Mutating a minibinder against a uracil-DNA glycosylase-like protein

The target is a uracil-DNA glycosylase-like domain-containing protein.

Target sequence: MKGLTNTYNTIIHPLKPLFDKDSKILILGSFPSIKTREYGFFYGHPQNRFWPLMENLFNVKLSEDIEERRAFLLKHKTAMFDSIYQCDIVGSSDASIKNVFPSHLEEIFEKADIKQVFCNGTTSFKYYRKYQEKKFDMKAIKLPSTSPANARYRMDDLIEEWKVILTYLT

Starting binder, the first working design: MTYLEEIELMVRRHGLPLSAAEQALLAQMQAAKAAGAKESDLYDLFHELRRRWAQRLYARNDRRRNRRNGGRGRDRDRDRDWR

Structure prediction before any mutation:
């Protein structure tokens, strides 16, 4: 076994927050997986169900093209980032996360009229509540994680729980 | 906590001072703030500083692991393979 596989690394979020002035909701994950960091855009792990879920909710087809996915989110008034900006982490393990610097969401709230924050999973929700909720005076709605690790939620279950985001987009 | 305070905390926590290039970015942030810029206007400079600093931290930590392990450990997946 190499020492590097059990070693904490300090990782800074490699992406910039995604938004424009028309954004109405903000979806927050926790911190990007290794596959997402390699892909260079949100939810890049091929087994993450976020993108298939979006196809189902909006009745569209999306390729893996980053610019197509970026345009989709902005078209549907959806800002995106994660709750954590920097942390110490082993691999992609959410359970190992420590020494957190929270995300800097100020520009999003300053430049867009965000009506509701949604947290993709418990880890995202935990850190949003700890660092951001009071600062922006906005409670998040926790949604079941789209991660494949959340095996109890099948696609139909995710659709049922996540459809609430559509009510904030009209 | 302001971005400048966060940088100071990060440096103190990890024991790695800013490089000359990173100090130049910090000076740009300070100048912009003195000229009336908001925290949100500083984000791009802040993020670039943090990105460069993190890359140096990773390199220092890799050298320390290599020295402790006789250079090349018996590892499998590695930091250097991920870009």
């Amino acid at each position: 076994m190499k020492g590097l596989t059990n070693t904490y690394n300090t990782i800074i979020h490699p992406l910039k927050p995604l938004f424009d002035k028309d954004s109405k909701i903000l979806i927050l994950g926790s911190f990007p997986s290794i596959k997402t960091r390699e892909y260079g855009f949100f939810y890049g792990h091929p087994q993450n169900r976020f993108w298939p879920l979006m196809e189902n909710l909006f009745n569209v087809k999306l390729s893996e093209d980053i610019e197509e996915r970026r345009a989709f989110l902005l078209k549907h008034k959806t800002a995106m980032f994660d709750s954590i900006y920097q942390c110490d982490i082993v691999g992609s393990s959410d359970a190992s996360i420590k020494n957190v610097f929270p995300s800097h969401l100020e520009e999003i709230f300053e430049k867009a009229d965000i009506k509701q924050v949604f947290c993709n999973g418990t880890t995202s929700f935990k850190y949003y509540r700890k660092y951001q909720e009071k600062k922006f005076d906005m409670k998040a709605i926790k949604l079941p994680s789209t991660s494949p690790a959340n095996a109890r939620y099948r696609m139909d279950d995710l659709i049922e729980e996540w459809k609430v985001i559509l009510t904030y987009l009209t | 906590m302001t971005y400048l305070e966060e940088i100071e905390l990060m440096v103190r926590r990890h024991g790695l001072p800013l490089s000359a290039a990173e100090q130049a970015l910090l000076a740009q942030m300070q100048a912009a703030k003195a000229a009336g810029a908001k925290e949100s206007d500083l984000y791009d400079l802040f993020h670039e500083l943090r990105r460069r600093w993190a890359q140096r931290l990773y390199a220092r930590n890799d050298r320390r692991r290599n020295r402790r392990n006789g250079g090349r450990g018996r590892d499998r997946d590695r930091d250097r393979d991920w870009r």

All structures and outcomes described here are predicted by computer, not measured in experiments.

Problem: The binder's Tyr43, in helix 3, rests against target Pro17 and His104. What does the mutation Y43I do?

Solution: The design ranks far worse and is set aside. No reliable binding arrangement is predicted, which suggests that a short, branched hydrocarbon cannot supply what tyrosine offers these target loops.

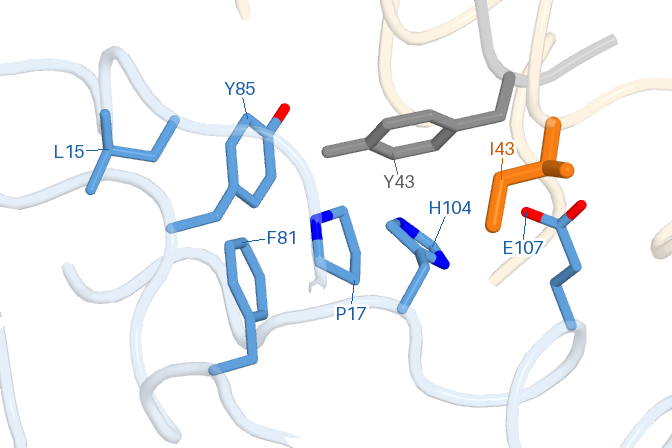
Y43I, with the old side chain in gray, the new one in orange, and target Leu15, Pro17, Phe81, Tyr85, His104 and Glu107 in blue. These views use one predicted model apiece and draw its polar contacts as dashes; the description keeps to bonds found in a majority of the models.

Problem: Y43R puts a long, positively charged side chain in place of the same ring beside target Pro17 and His104. How does it compare?

Solution: It ranks far below the working design, and the binder cannot be placed with confidence. Arginine has reach and can donate hydrogen bonds, but its flexibility and charge may suit this spot poorly. Tyrosine stays.

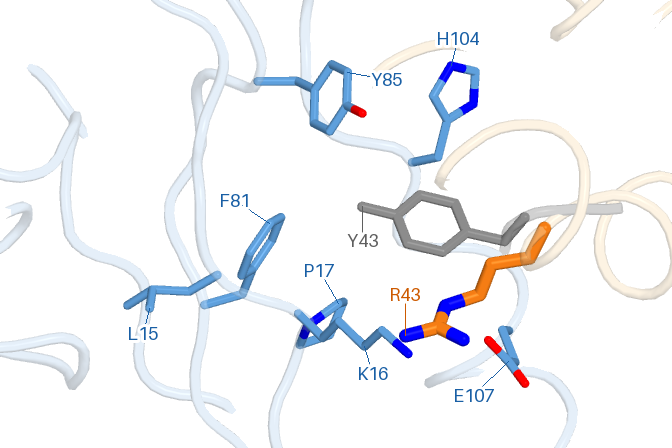
Y43R among target Leu15, Lys16, Pro17, Phe81, Tyr85, His104 and Glu107.

Problem: Binder Glu6, in helix 1, touches target Phe101 and hydrogen-bonds to target His104, while binder Arg52, in helix 3, has no lasting contact. What follows from E6L+R52L?

Solution: The pair ranks much worse, yields no dependable complex and is dropped. Leucine cannot make the glutamate's hydrogen bond, a plausible cause, though neither mutation is tested alone.

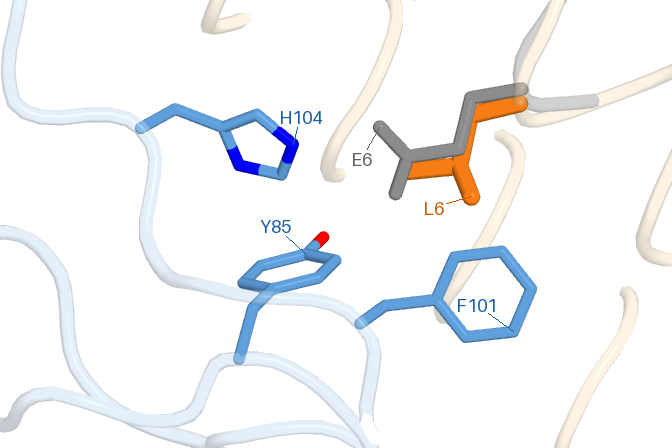
E6L laid onto the earlier design's pose, with target Tyr85, Phe101 and His104.

Problem: Arg76, in the binder's tail after helix 3, lies against target Thr5. What happens with the aromatic replacement R76F?

Solution: The ranking hardly moves, and the working design stays. Binder Phe76 finds no regular partner, so the contact with target Thr5 probably contributes little.

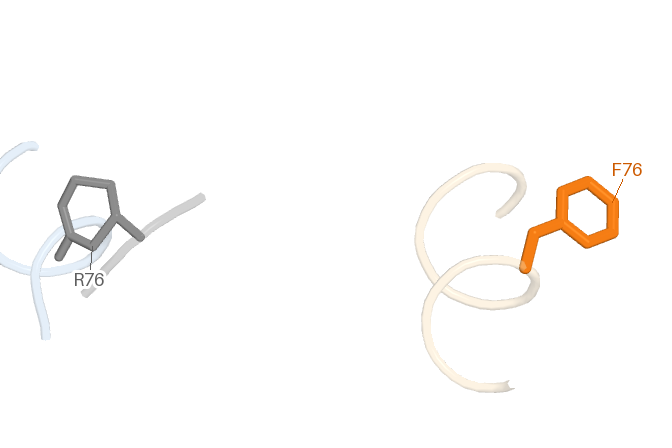
R76F, with the old binder laid onto the new pose and no target residue near enough to draw.

Problem: Y43F removes only the hydroxyl from the binder ring that meets target Pro17 and His104. Where does this design rank?

Solution: It ranks far worse and is not kept. With no trustworthy placement even for phenylalanine, the hydroxyl appears to matter, although the tyrosine's contacts reveal no hydrogen bond that would explain why.

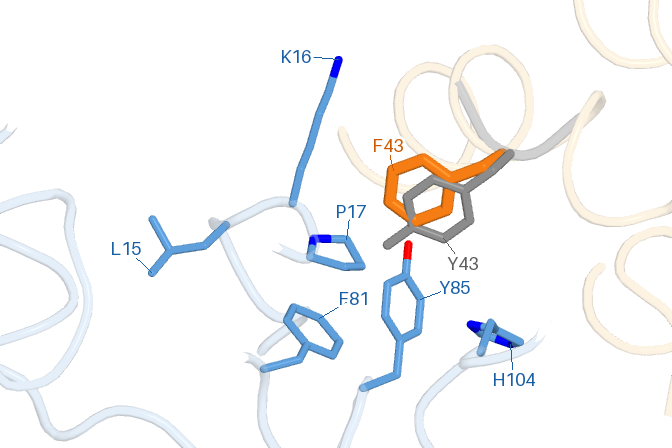
Y43F laid onto the earlier design's pose, with target Leu15, Lys16, Pro17, Phe81, Tyr85 and His104.

Problem: Binder Leu9, in helix 1, leans on target Phe101, and binder Phe46, in helix 3, on target Tyr85 and His104. How does L9P+F46Y fare?

Solution: Ranking much worse, with no convincing docked structure, it is discarded. Proline lacks the backbone hydrogen-bond donor a helix needs and may distort helix 1, but its effect cannot be separated from that of the added hydroxyl at position 46.

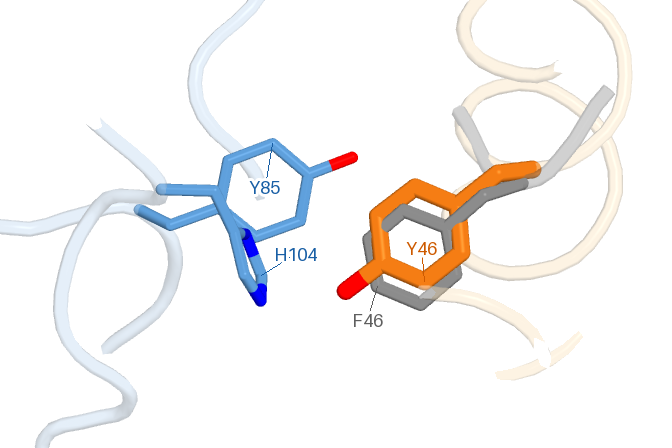
F46Y beside target Tyr85 and His104.

Problem: His14, in the binder's first helix, touches Thr10 on a target strand. What comes of H14Y?

Solution: This ranks far better and becomes the working design. The binder shifts, and its Tyr14 keeps the contact with target Thr10 while also pressing against target Asp88 and hydrogen-bonding to it. The longer side chain probably brings a hydroxyl within reach of the carboxylate, a good acceptor.

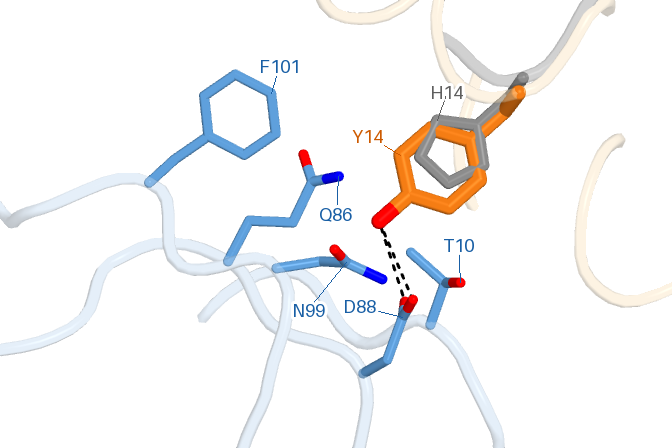
H14Y with target Thr10, Gln86, Asp88, Asn99 and Phe101.

Problem: Binder Tyr14 now spans target Thr10 and Asp88. What is the effect of a smaller, nonpolar residue, Y14L?

Solution: The design ranks far worse, so tyrosine remains. Leucine still meets target Thr10 but loses Asp88, supporting the idea that reaching the aspartate matters. The binder also moves: its Met1, Trp53 and Tyr58 gain contacts, while its His47 and Arg50 lose their packing against target Tyr85 and Ile12, respectively.

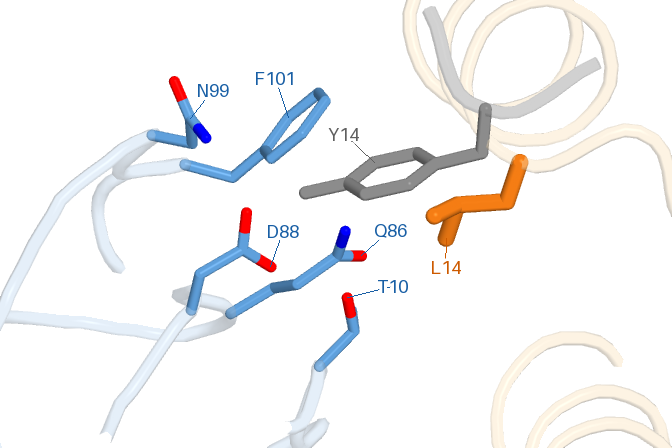
Y14L with target Thr10, Gln86, Asp88, Asn99 and Phe101.

Problem: Binder Tyr43 still sits against target Pro17 and His104. How does Y43K, a flexible chain ending in a positive charge, perform?

Solution: It ranks much worse and is rejected, with the binder's position left uncertain. Together with isoleucine, arginine and phenylalanine, lysine suggests that this site favors a ring and a hydroxyl in combination.

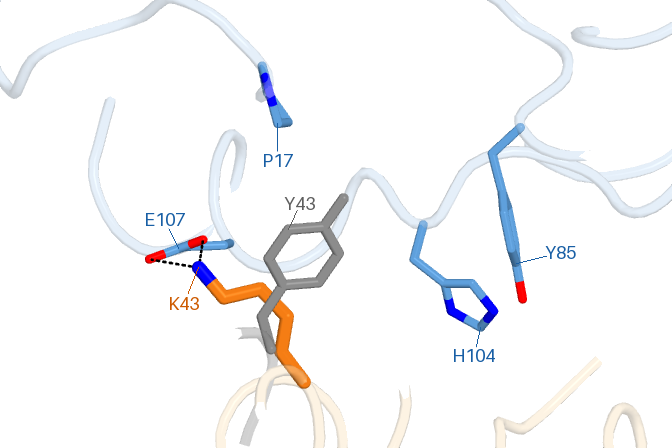
Y43K near target Pro17, Tyr85, His104 and Glu107.

Problem: Asn69, late in the binder's third helix, makes no consistent contact with the target. What does N69R do?

Solution: The two designs rank about level, and asparagine is retained. Arginine makes no lasting contact either, which probably explains why the added charge matters so little.

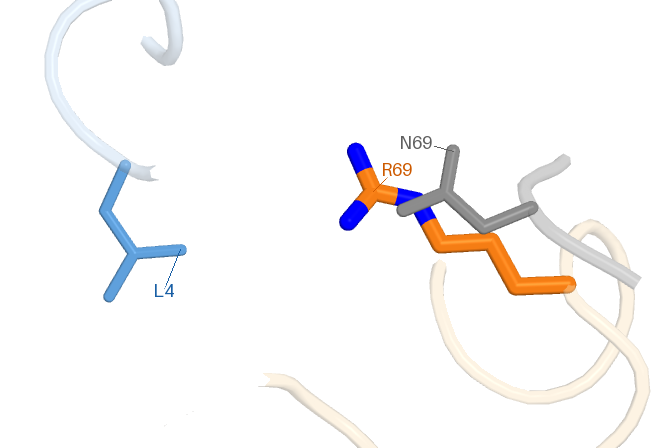
N69R with target Leu4.

Problem: Binder Phe46 contacts target Tyr85 and His104. One turn along helix 3, binder Arg50 lies across target Ile12 and Tyr85 and hydrogen-bonds to target Gln86. What results from F46G+R50M?

Solution: The combination ranks far worse and is abandoned. Methionine preserves the arginine's packing but not its hydrogen bond, and glycine holds no contact. In the shifted complex, binder Met10 reaches target Tyr85 and Gln86, while binder His47 loses its hold on Tyr85. The missing hydrogen bonds or glycine's tendency to loosen helices could be responsible; neither mutation can be singled out.

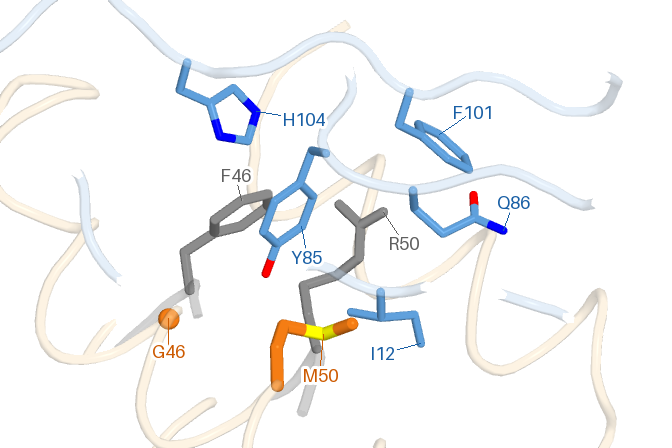
F46G+R50M with target Ile12, Tyr85, Gln86, Phe101 and His104.

Problem: In the binder's third helix, Arg51 has no stable target partner and Tyr58 only grazes target Asn9. How does R51M+Y58Q compare?

Solution: It ranks better, and both mutations enter the working design. The binder repositions, with its Met51 against target Ile12 and its Gln58 hydrogen-bonded to target Asn9. Methionine suits a nonpolar strand residue, and two amides pair readily, so either mutation or both may account for the gain.

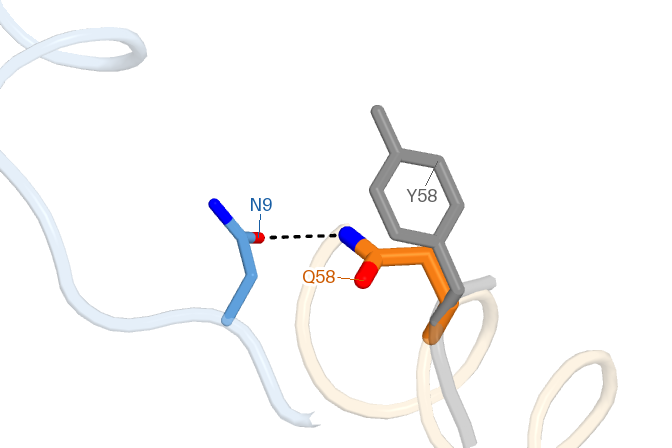
Y58Q beside target Asn9.

Problem: The ring of binder Phe46 lies against target Tyr85 and His104. What happens when F46N makes this residue small and polar?

Solution: The result ranks better and is the new working design. Binder Asn46 only brushes target Tyr85. Elsewhere, binder Met1 gains contact with target Phe101 and a backbone hydrogen bond to target His104, against which binder Glu6 now also rests. Binder Tyr14 loses target Thr10, and binder Tyr43 loses target His104. Removing the ring may let the start of the binder settle closer. Small size alone may not suffice, since the glycine design ranks far worse, though that one also lacks binder Arg50.

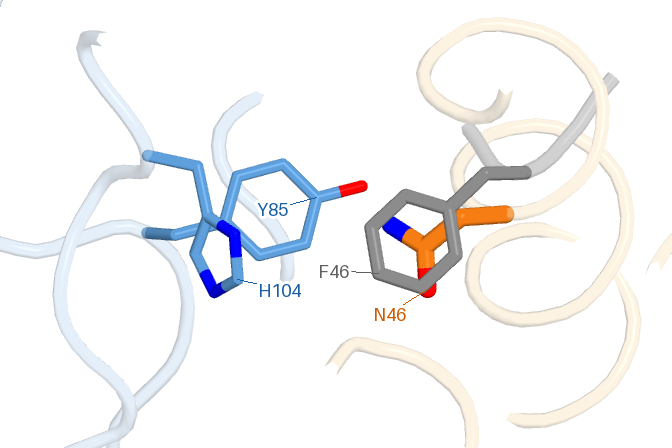
F46N beside target Tyr85 and His104.

Problem: Binder Arg65, in helix 3, has no persistent contact in the working design, while Trp82 in the binder's tail touches target His45 and Pro148. Where does R65F+W82R rank?

Solution: About the same, so neither mutation is adopted. Binder Phe65 meets target Gly3 and Leu4, whereas binder Arg82 merely skims target Ser33, Asn48 and Ser147. A gain may offset a loss, or both sites may matter little.

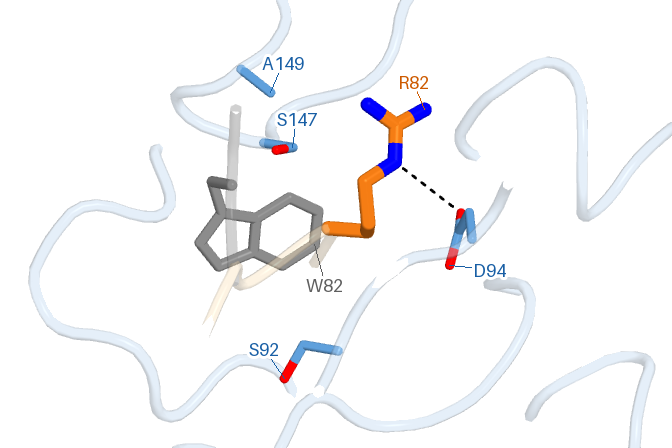
W82R, with the old binder laid onto the new pose, near target Ser92, Asp94, Ser147 and Ala149.

Problem: Binder Ser40, early in helix 3, touches Glu107 and hydrogen-bonds to Glu110 on a target helix. In the tail, binder Arg78 just reaches target Asn6. What does S40Y+R78L do?

Solution: It leaves the ranking essentially unchanged and is not carried forward. Binder Tyr40 keeps the hydrogen bond and spreads over target Glu106, Glu107, Glu110 and Lys111. Binder Leu78 has no regular partner, and binder Glu6 loses its packing against target His104. Covering more of these flexible, charged side chains may add little.

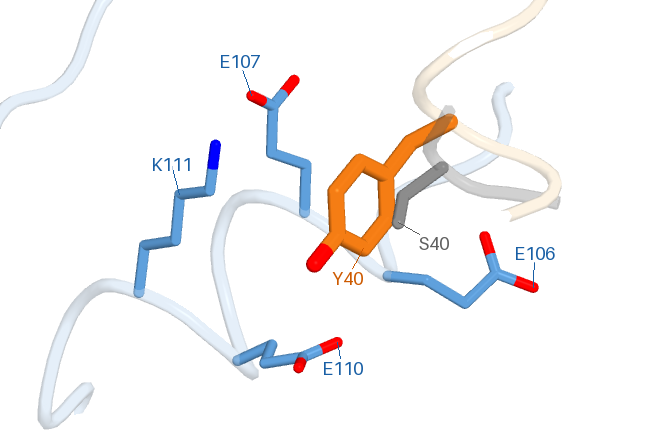
S40Y with target Glu106, Glu107, Glu110 and Lys111.

Problem: R78P puts a rigid proline where binder Arg78 lightly touches target Asn6. How does the design respond?

Solution: It ranks alongside the working design, which stays. Proline holds no contact, and this loop presumably tolerates its constraint because there is no helix to break.

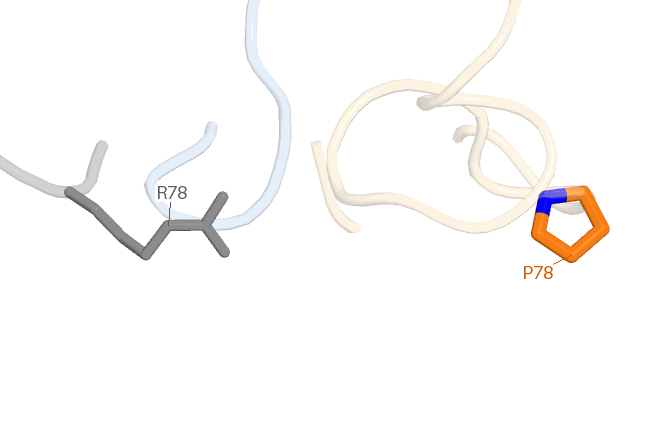
R78P, with the old binder laid onto the new pose and no target residue close enough to show.

Problem: Binder Arg74, also in the tail, makes glancing contact with target Lys2. What follows when R74G removes its side chain?

Solution: The rank is much the same, and the mutation is left out. Glycine has no steady partner, and a faint contact between two positive residues is probably little to lose.

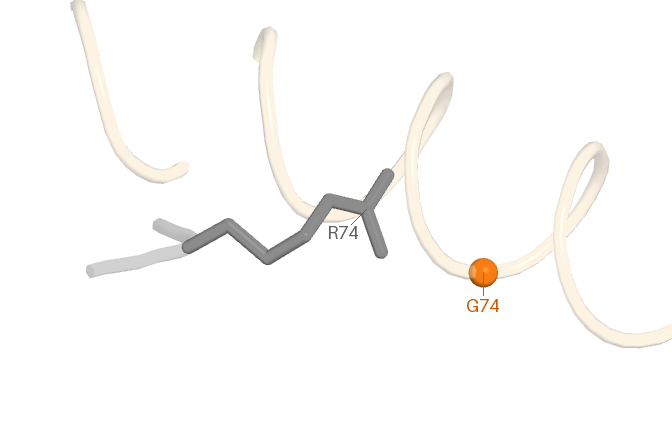
R74G, with the old binder laid onto the new pose and no target residue within drawing range.

The best design overall carries H14Y+F46N+R51M+Y58Q. It ranks far better than the start, and its interface is predicted with confidence.

Final sequence: MTYLEEIELMVRRYGLPLSAAEQALLAQMQAAKAAGAKESDLYDLNHELRMRWAQRLQARNDRRRNRRNGGRGRDRDRDRDWR

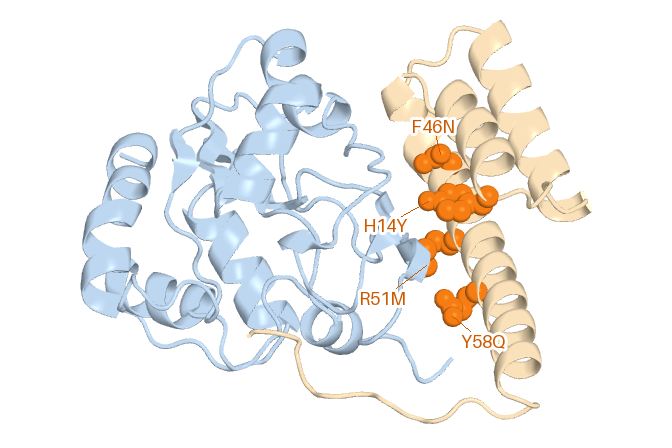
The whole final complex, with the target in pale blue, the binder in pale orange and the side chains that differ from the start as orange spheres.

Against this target, the predictions favor an interface carried by binder helices 1 and 3. In helix 1, they prefer tyrosine at position 14, hydrogen-bonded to target Asp88, over histidine or leucine. The best design also keeps Tyr3, Glu6, Leu9 and Arg13 around target Phe101 and His104, though none is tested alone.

In helix 3, the predictions favor tyrosine at 43, against target Pro17 and Tyr85, and the small, polar asparagine over phenylalanine at 46. Nonpolar Met51 and the amide of Gln58 are favored as a pair, facing target Ile12 and Asn9. The best design retains polar links from binder Ser40, Asp44, His47 and Arg50 to target Glu110, Lys16, Tyr85 and Gln86, respectively.

The predictions argue against replacing binder Tyr14 or Tyr43, the latter even with phenylalanine. Less directly, through paired mutations, they caution against proline or glycine within the contact helices and against removing the hydrogen bonds of binder Glu6 and Arg50. The mutations tried at the far end of helix 3 and in the tail bring no clear predicted benefit.